Designing a helical minibinder against a lysozyme inhibitor domain

A tryptophan in a surface loop was the most distinctive residue of this site, which also spanned several strands and loops bearing aspartates. The target was a C-type lysozyme inhibitor domain-containing protein from Rhodobacterales, and the binder had 63 residues. Structures and binding effects all came from computational prediction, with nothing measured.

Target sequence: MTRAARSLILAAVAAVSVGAGLPAKAQSYATRTYLCDRGVEVPATYVVGPDYDLVVINVDGRQQTLVSEPSASGARYSWPSDGSVYVWWSKDDGATLLWKTPEGEVPVLTCIIP

Starting binder: MSEKEDEFYRQLEQFFQQLIRQLEEQNRQATGPGAEEIRRQNEGFIAFLREQVEYDREERRRQ

Computed backbone of the complex, before any changes:
Amino acid sequence: MTRAARSLILAAVAAVSVGAGLPAKAQSYATRTYLCDRGVEVPATYVVGPDYDLVVINVDGRQQTLVSEPSASGARYSWPSDGSVYVWWSKDDGATLLWKTPEGEVPVLTCIIP
Amino acid sequence: MSEKEDEFYRQLEQFFQQLIRQLEEQNRQATGPGAEEIRRQNEGFIAFLREQVEYDREERRRQ
């Protein structure tokens, strides 16, 4: 996870700075609440960090912290595990919660920003 | 918990703690116009980060 294409600070975290330009990264966080299938609401908090990005979501009454990983399209977050885990994939105003097992990934929730 | 997962929890806590320290330093240095808004935003972020640290520590003990 080297510094490459940026994920931008979408939730208007404004900083007033006296100095010149900022270093290569600006840390921020933003919470978006998605409306998903069956009326399920998923609050998702995106954290832009110094080395990598995270998302924290609440699903099934449990908080999941997922770490960015390379993706050809959109932003993909998962957890390193040898078992079954959630994957959060977001693009534009949509997101998909996937359940990843050794057999593959299946969609669990399809979500939009209302 | 595998060695890979245990290392990941350690790195995650370091990530959160480093970010908290950076925000606390920004709060100490913020002066002039806009400083109160910066501190308010940073205090919300710090509170969120501390909640994550506590949650992860509990998950780590449960596993």

Initially, binder helix 1 ran from the target's Trp79 across Leu54 to Pro50. Helix 2 laid Phe45 and Phe48 against the target's Tyr29 and Val47, then reached its Gln63 and Arg62. Each mutant carried binder substitutions made on the baseline, the best design up to that point.

1. Lys4Arg/Phe15Ser/Gln18Arg, all in helix 1, was predicted to improve binding and became the baseline. Arg4 formed a salt bridge with target Asp82, and Arg18 another with target Asp51. Ser15 gave up the broad packing of phenylalanine but hydrogen-bonded to that same Asp51. Complementing the acidic loops probably helped, though no substitution was tested alone.

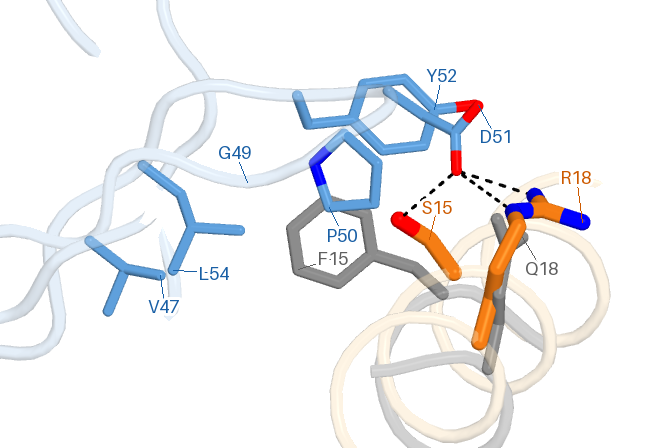
Phe15Ser and Gln18Arg near target Pro50, Asp51 and Tyr52, with old side chains gray, new ones orange and target residues blue. Throughout, dashed lines are the polar contacts of just the one model drawn; a bond that most other predictions lack is treated as absent in the text.

2. Glu5Ile/Tyr55Thr scored far below the baseline, with no reliable pose. Binder Glu5 had hydrogen-bonded to target Trp79, which an isoleucine side chain cannot do. In helix 2, Tyr55 had packed against target Gln63 and bonded to its backbone, probably beyond threonine's reach.

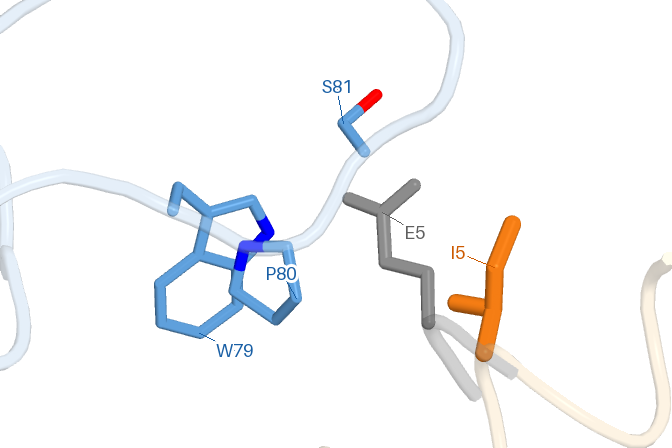
Glu5Ile overlaid on the baseline pose, beside target Trp79, Pro80 and Ser81.

3. Gln41Leu/Phe45Tyr was predicted to diminish binding sharply, and the binder could not be placed with confidence. Its Gln41 had only grazed the target, whereas Phe45 had rested on target Gln27, Ser28, Tyr29 and Val47. An added hydroxyl in that close fit was the likelier cause.

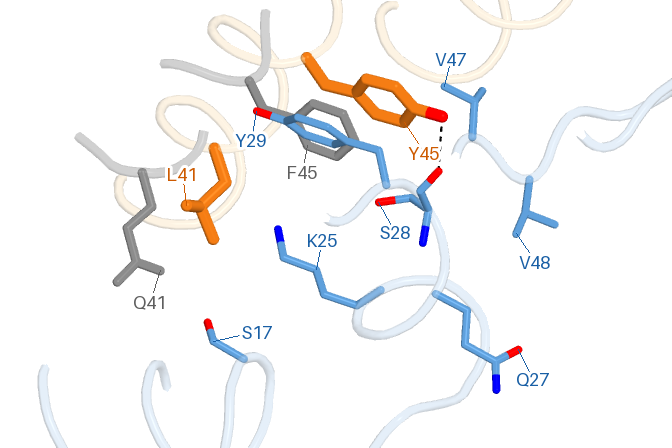
Phe45Tyr and Gln41Leu near target Gln27, Ser28, Tyr29 and Val47.

4. Glu5Ser/Arg18Gln/Glu59Asp came out far behind in the prediction and lacked a dependable pose. The original residues had engaged target Trp79, Asp51 and Arg62, respectively. Shortening both glutamates and removing the arginine's charge put all these polar links at risk together.

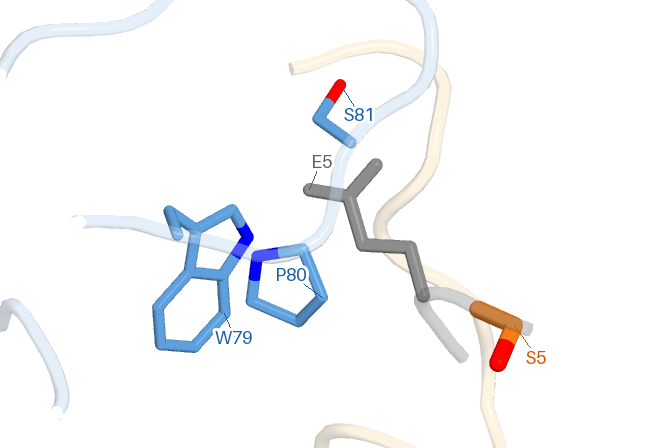
Glu5Ser overlaid on the baseline pose, near target Trp79 and Ser81.

5. Ser15Ala/Phe45Met was a much poorer predicted binder, with an uncertain placement. Alanine lacked the hydroxyl for bonding to target Asp51, and flexible methionine replaced a flat ring against target Tyr29. Either loss could have been responsible.

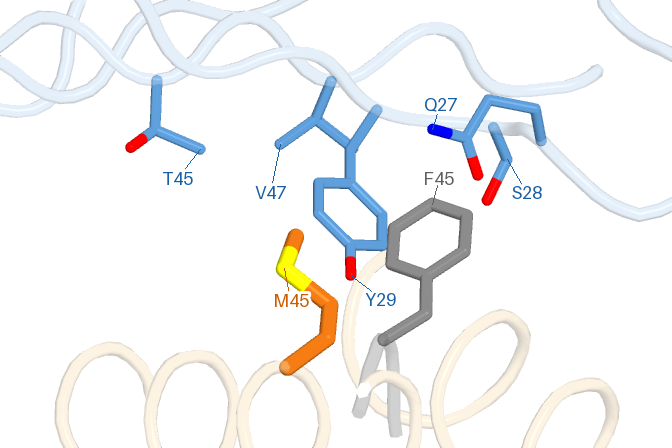
Phe45Met among target Gln27, Tyr29, Thr45 and Val47.

6. Glu5Arg/Gly44Asp/Tyr55Arg was predicted to impair binding severely, and no trustworthy complex emerged. It reversed the charge facing target Trp79 and added a side chain where the binder's backbone had bonded to target Tyr29. It also traded the ring on target Gln63 for a positive charge, possibly repelled by target Arg62.

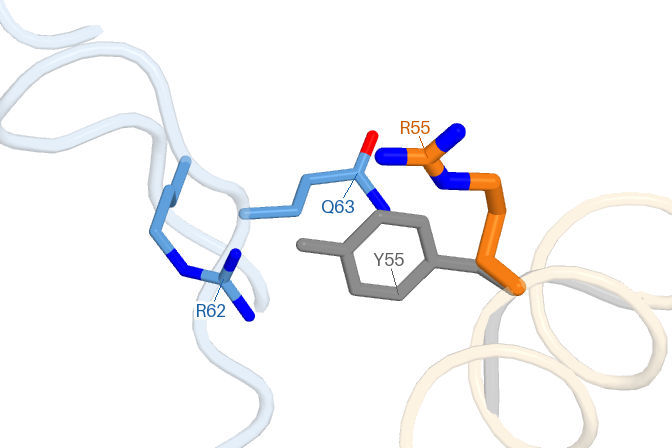
Tyr55Arg overlaid on the baseline pose, beside target Arg62 and Gln63.

7. Arg4Ile/Tyr55Val scored below the baseline. Ile4 lost the salt bridge to target Asp82, Val55 scarcely reached target Gln63, and binder Gly44 lost its backbone bond to target Tyr29. Short, branched hydrocarbons seemingly could not replace these longer side chains.

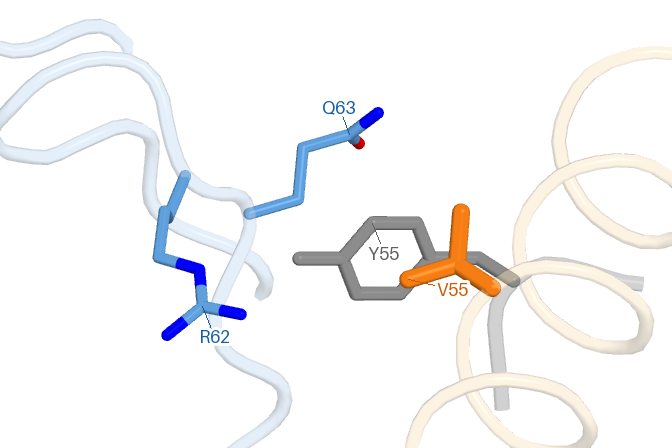
Tyr55Val next to target Arg62 and Gln63.

8. Gln11Lys/Asp56Thr was predicted to boost binding greatly and became the baseline. Lys11 lost glutamine's hydrogen bond to target Tyr52, and Thr56 made no lasting contact. Binder Leu12 and Gln22 gained packing on target Tyr52 and Pro50, respectively, but the salt bridge from binder Glu59 to target Arg62 disappeared. These contacts hardly explained the gain; a more positive binder may have suited the acidic loops.

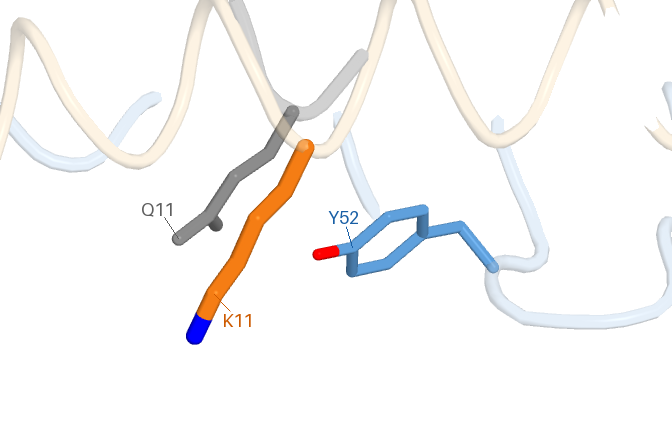
Gln11Lys beside target Tyr52.

9. Arg4Gly/Phe16Tyr/Leu19Arg came out far behind, without a credible predicted pose. Glycine removed the side chain that paired with target Asp82. The other substitutions brought polar groups to positions that had packed on target Leu54, Gln27 and Pro50, where shedding water could be costly.

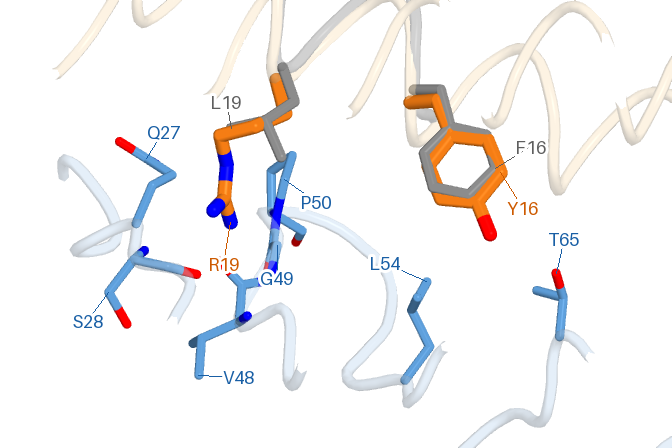
Leu19Arg and Phe16Tyr overlaid on the baseline pose, near target Gln27, Pro50 and Leu54.

10. Tyr9Glu/Lys11Val was a far poorer predicted binder. Glu9 still lay against target Trp79, and Val11 even packed on target Tyr52, so the contacts offered little explanation. The loss of a ring, or the shift toward negative charge, may have mattered.

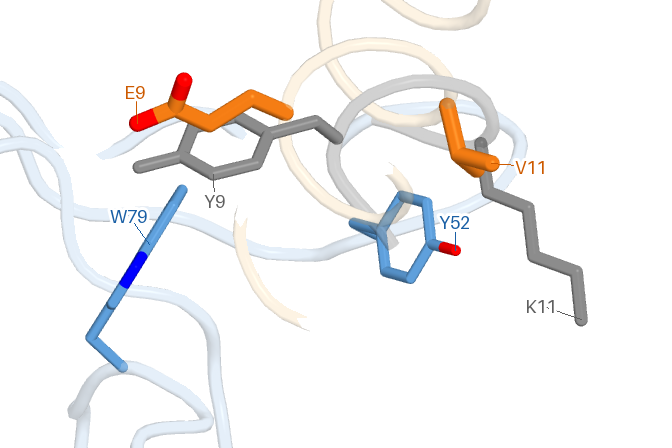
Tyr9Glu and Lys11Val with target Trp79 and Tyr52.

11. Glu5Gln/Lys11Gln/Ser15His was predicted to diminish binding greatly. Gln5 and His15 kept the hydrogen bonds to target Trp79 and Asp51, but the pose shifted and binder Phe8 left target Tyr52 and Val67. Histidine's bulk may have displaced the helix, although losing the lysine could also have contributed.

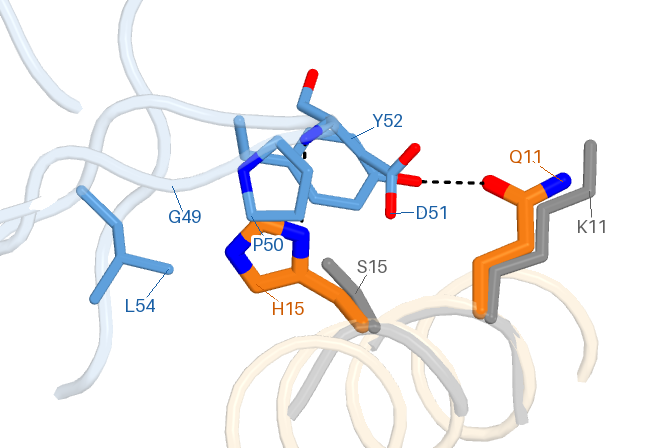
Ser15His and Lys11Gln near target Pro50, Asp51 and Tyr52, with the old binder overlaid on the new pose.

12. Tyr9Phe/Arg62Phe scored far below the baseline. Phe9 still packed on target Trp79. Binder Arg62 had sat near the target's own Arg62, and phenylalanine removed that like-charge pairing while making no stable contact. The contacts did not account for the drop.

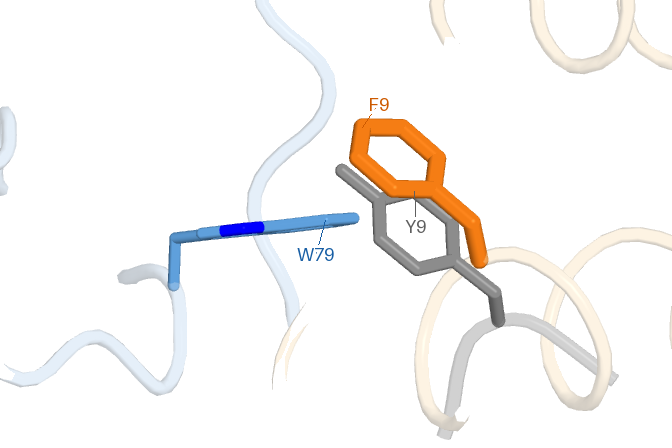
Tyr9Phe against target Trp79.

13. Glu5Gln/Gly44Glu/Tyr55Phe came out about level in the prediction and was not kept. Gln5 still hydrogen-bonded to target Trp79, Glu44 just brushed target Tyr29, and Phe55 packed on target Gln63 without tyrosine's hydrogen bond. Neither the charge at binder position 5 nor the hydroxyl at 55 appeared essential.

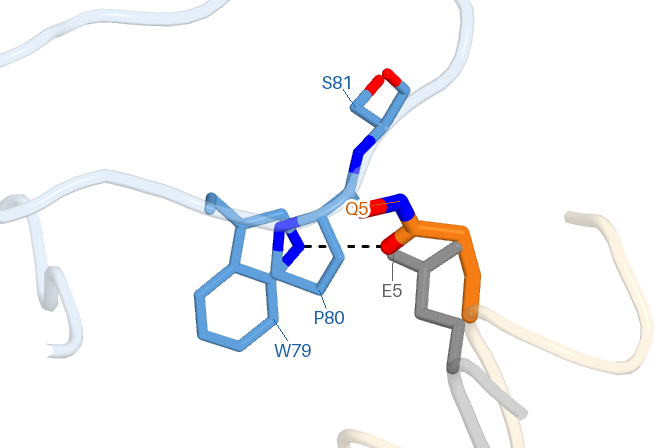
Glu5Gln near target Trp79, Pro80 and Ser81.

14. Ser15Gln/Tyr55Leu was predicted to impair binding heavily, leaving the pose unresolved. Glutamine may have been too long for serine's place beside target Asp51, and leucine offered no ring to target Gln63.

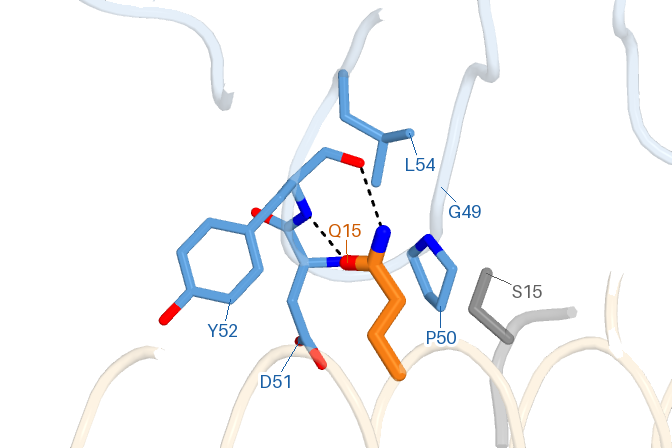
Ser15Gln near target Pro50, Asp51 and Tyr52.

15. Leu19Met/Tyr55His was a better predicted binder and became the baseline. Met19 kept leucine's contacts with target Gln27 and Pro50 and also reached Val47 and Gly49, plausibly because its unbranched chain fitted further in. His55 kept a ring on target Gln63, and binder Glu59 regained its salt bridge to target Arg62. The credit could not be divided between the substitutions.

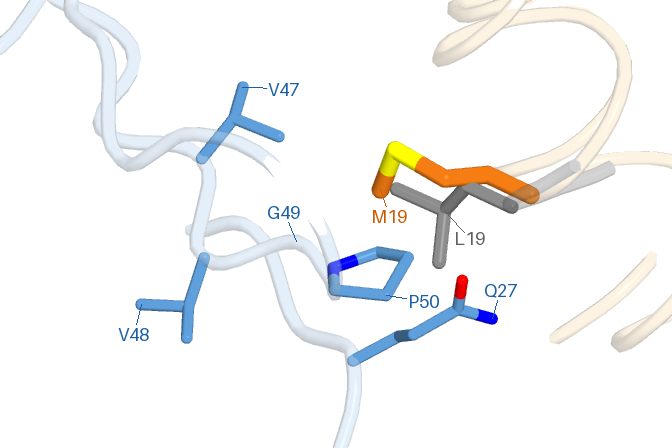
Leu19Met among target Gln27, Val47, Gly49 and Pro50.

16. Ser15Gly/Phe45Tyr came out far behind the baseline in the prediction. Gly15 lost the hydrogen bond to target Asp51. Tyr45 made hydrogen bonds to target Gln27 and Ser28, but lost the packing on Val47 and the backbone bond to Tyr29. The new polar contacts apparently could not offset these losses.

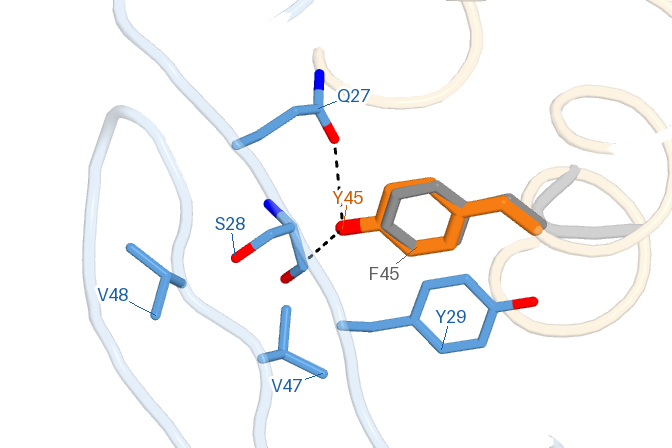
Phe45Tyr near target Gln27, Ser28, Tyr29 and Val47, with the old binder overlaid on the new pose.

17. Phe8Gln/Tyr9Trp left predicted binding about unchanged and was not carried forward. Gln8 lost contact with target Val67 but hydrogen-bonded to Tyr52 and stayed against Trp79 and Pro80. Binder Trp9 covered target Thr65 as well as Trp79, perhaps compensating for the lost ring.

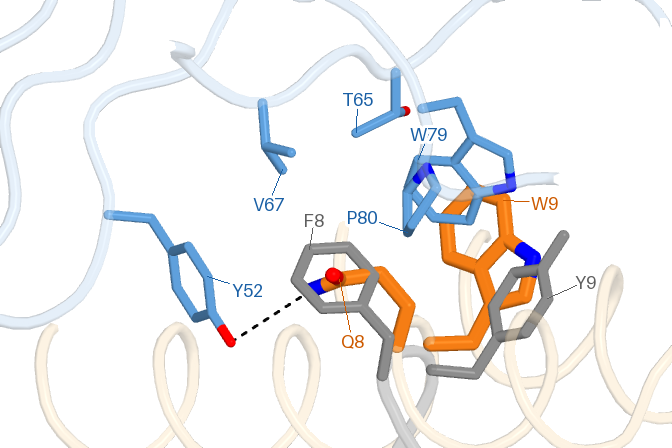
Phe8Gln and Tyr9Trp with target Tyr52, Thr65, Val67, Trp79 and Pro80.

18. Leu23Tyr/Gln52Ile scored far below the baseline and gave no convincing pose. Binder Gln52 had hydrogen-bonded to target Gln63, a role isoleucine's side chain could not fill. Leu23 had only skimmed target Gln27, and a larger tyrosine might have crowded that edge.

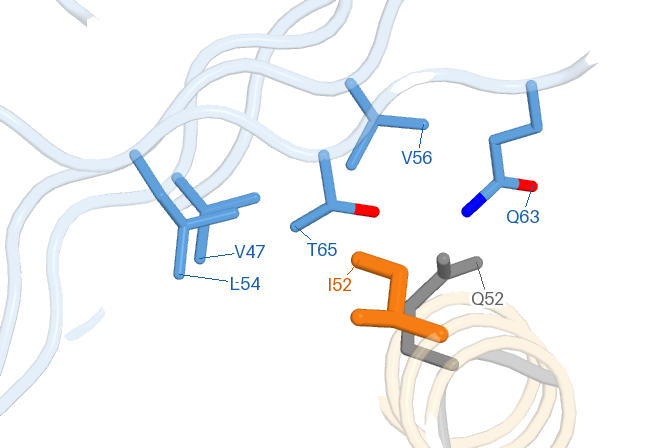
Gln52Ile overlaid on the baseline pose, near target Val56, Gln63 and Thr65.

19. Phe8Tyr/Arg18Glu was predicted to diminish binding steeply. Tyr8 kept phenylalanine's packing partners, but Glu18 lost the salt bridge to target Asp51, and binder Ser15 also let go of that aspartate. Repulsion between the carboxylates was the likeliest explanation.

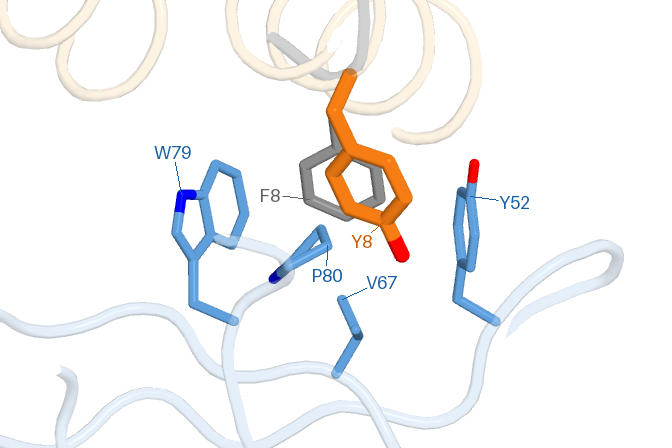
Phe8Tyr among target Tyr52, Val67, Trp79 and Pro80, with the old binder overlaid on the new pose.

The best design was mutant 15, which combined Lys4Arg/Gln11Lys/Phe15Ser/Gln18Arg/Leu19Met/Tyr55His/Asp56Thr. It was a far better predicted binder than the start, with a confidently modelled interface.

Final binder: MSEREDEFYRKLEQSFQRMIRQLEEQNRQATGPGAEEIRRQNEGFIAFLREQVEHTREERRRQ

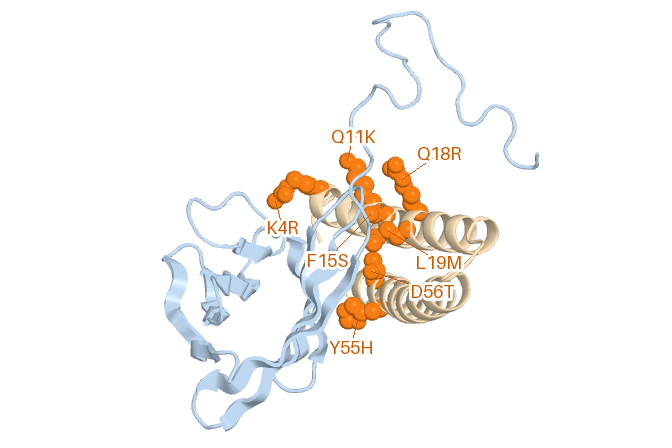
The final complex, with the target pale blue, the binder pale orange and side chains differing from the start as orange spheres.

Because substitutions always came in groups, preferences at single positions remained inferences. On binder helix 1, the predictions favored arginines at 4 and 18 for target Asp82 and Asp51, a small hydroxyl-bearing serine at 15, and lysine at 11. Around target Trp79 they favored glutamate or glutamine at binder position 5 and aromatic packing from 8 and 9, although Gln8 was tolerated alongside Trp9.

Across the strands, they favored nonpolar binder side chains: Phe16 on target Leu54, Met19 reaching Val47, and Phe45 and Phe48 on Tyr29 and Val47, though Phe48 was never varied. Further along helix 2, the favored design offered Gln52 and an aromatic ring at 55 to target Gln63, and Glu59 to target Arg62. The predictions argued against an acid facing target Asp51, replacing binder Ser15 or Phe45, and losing the ring at binder position 55.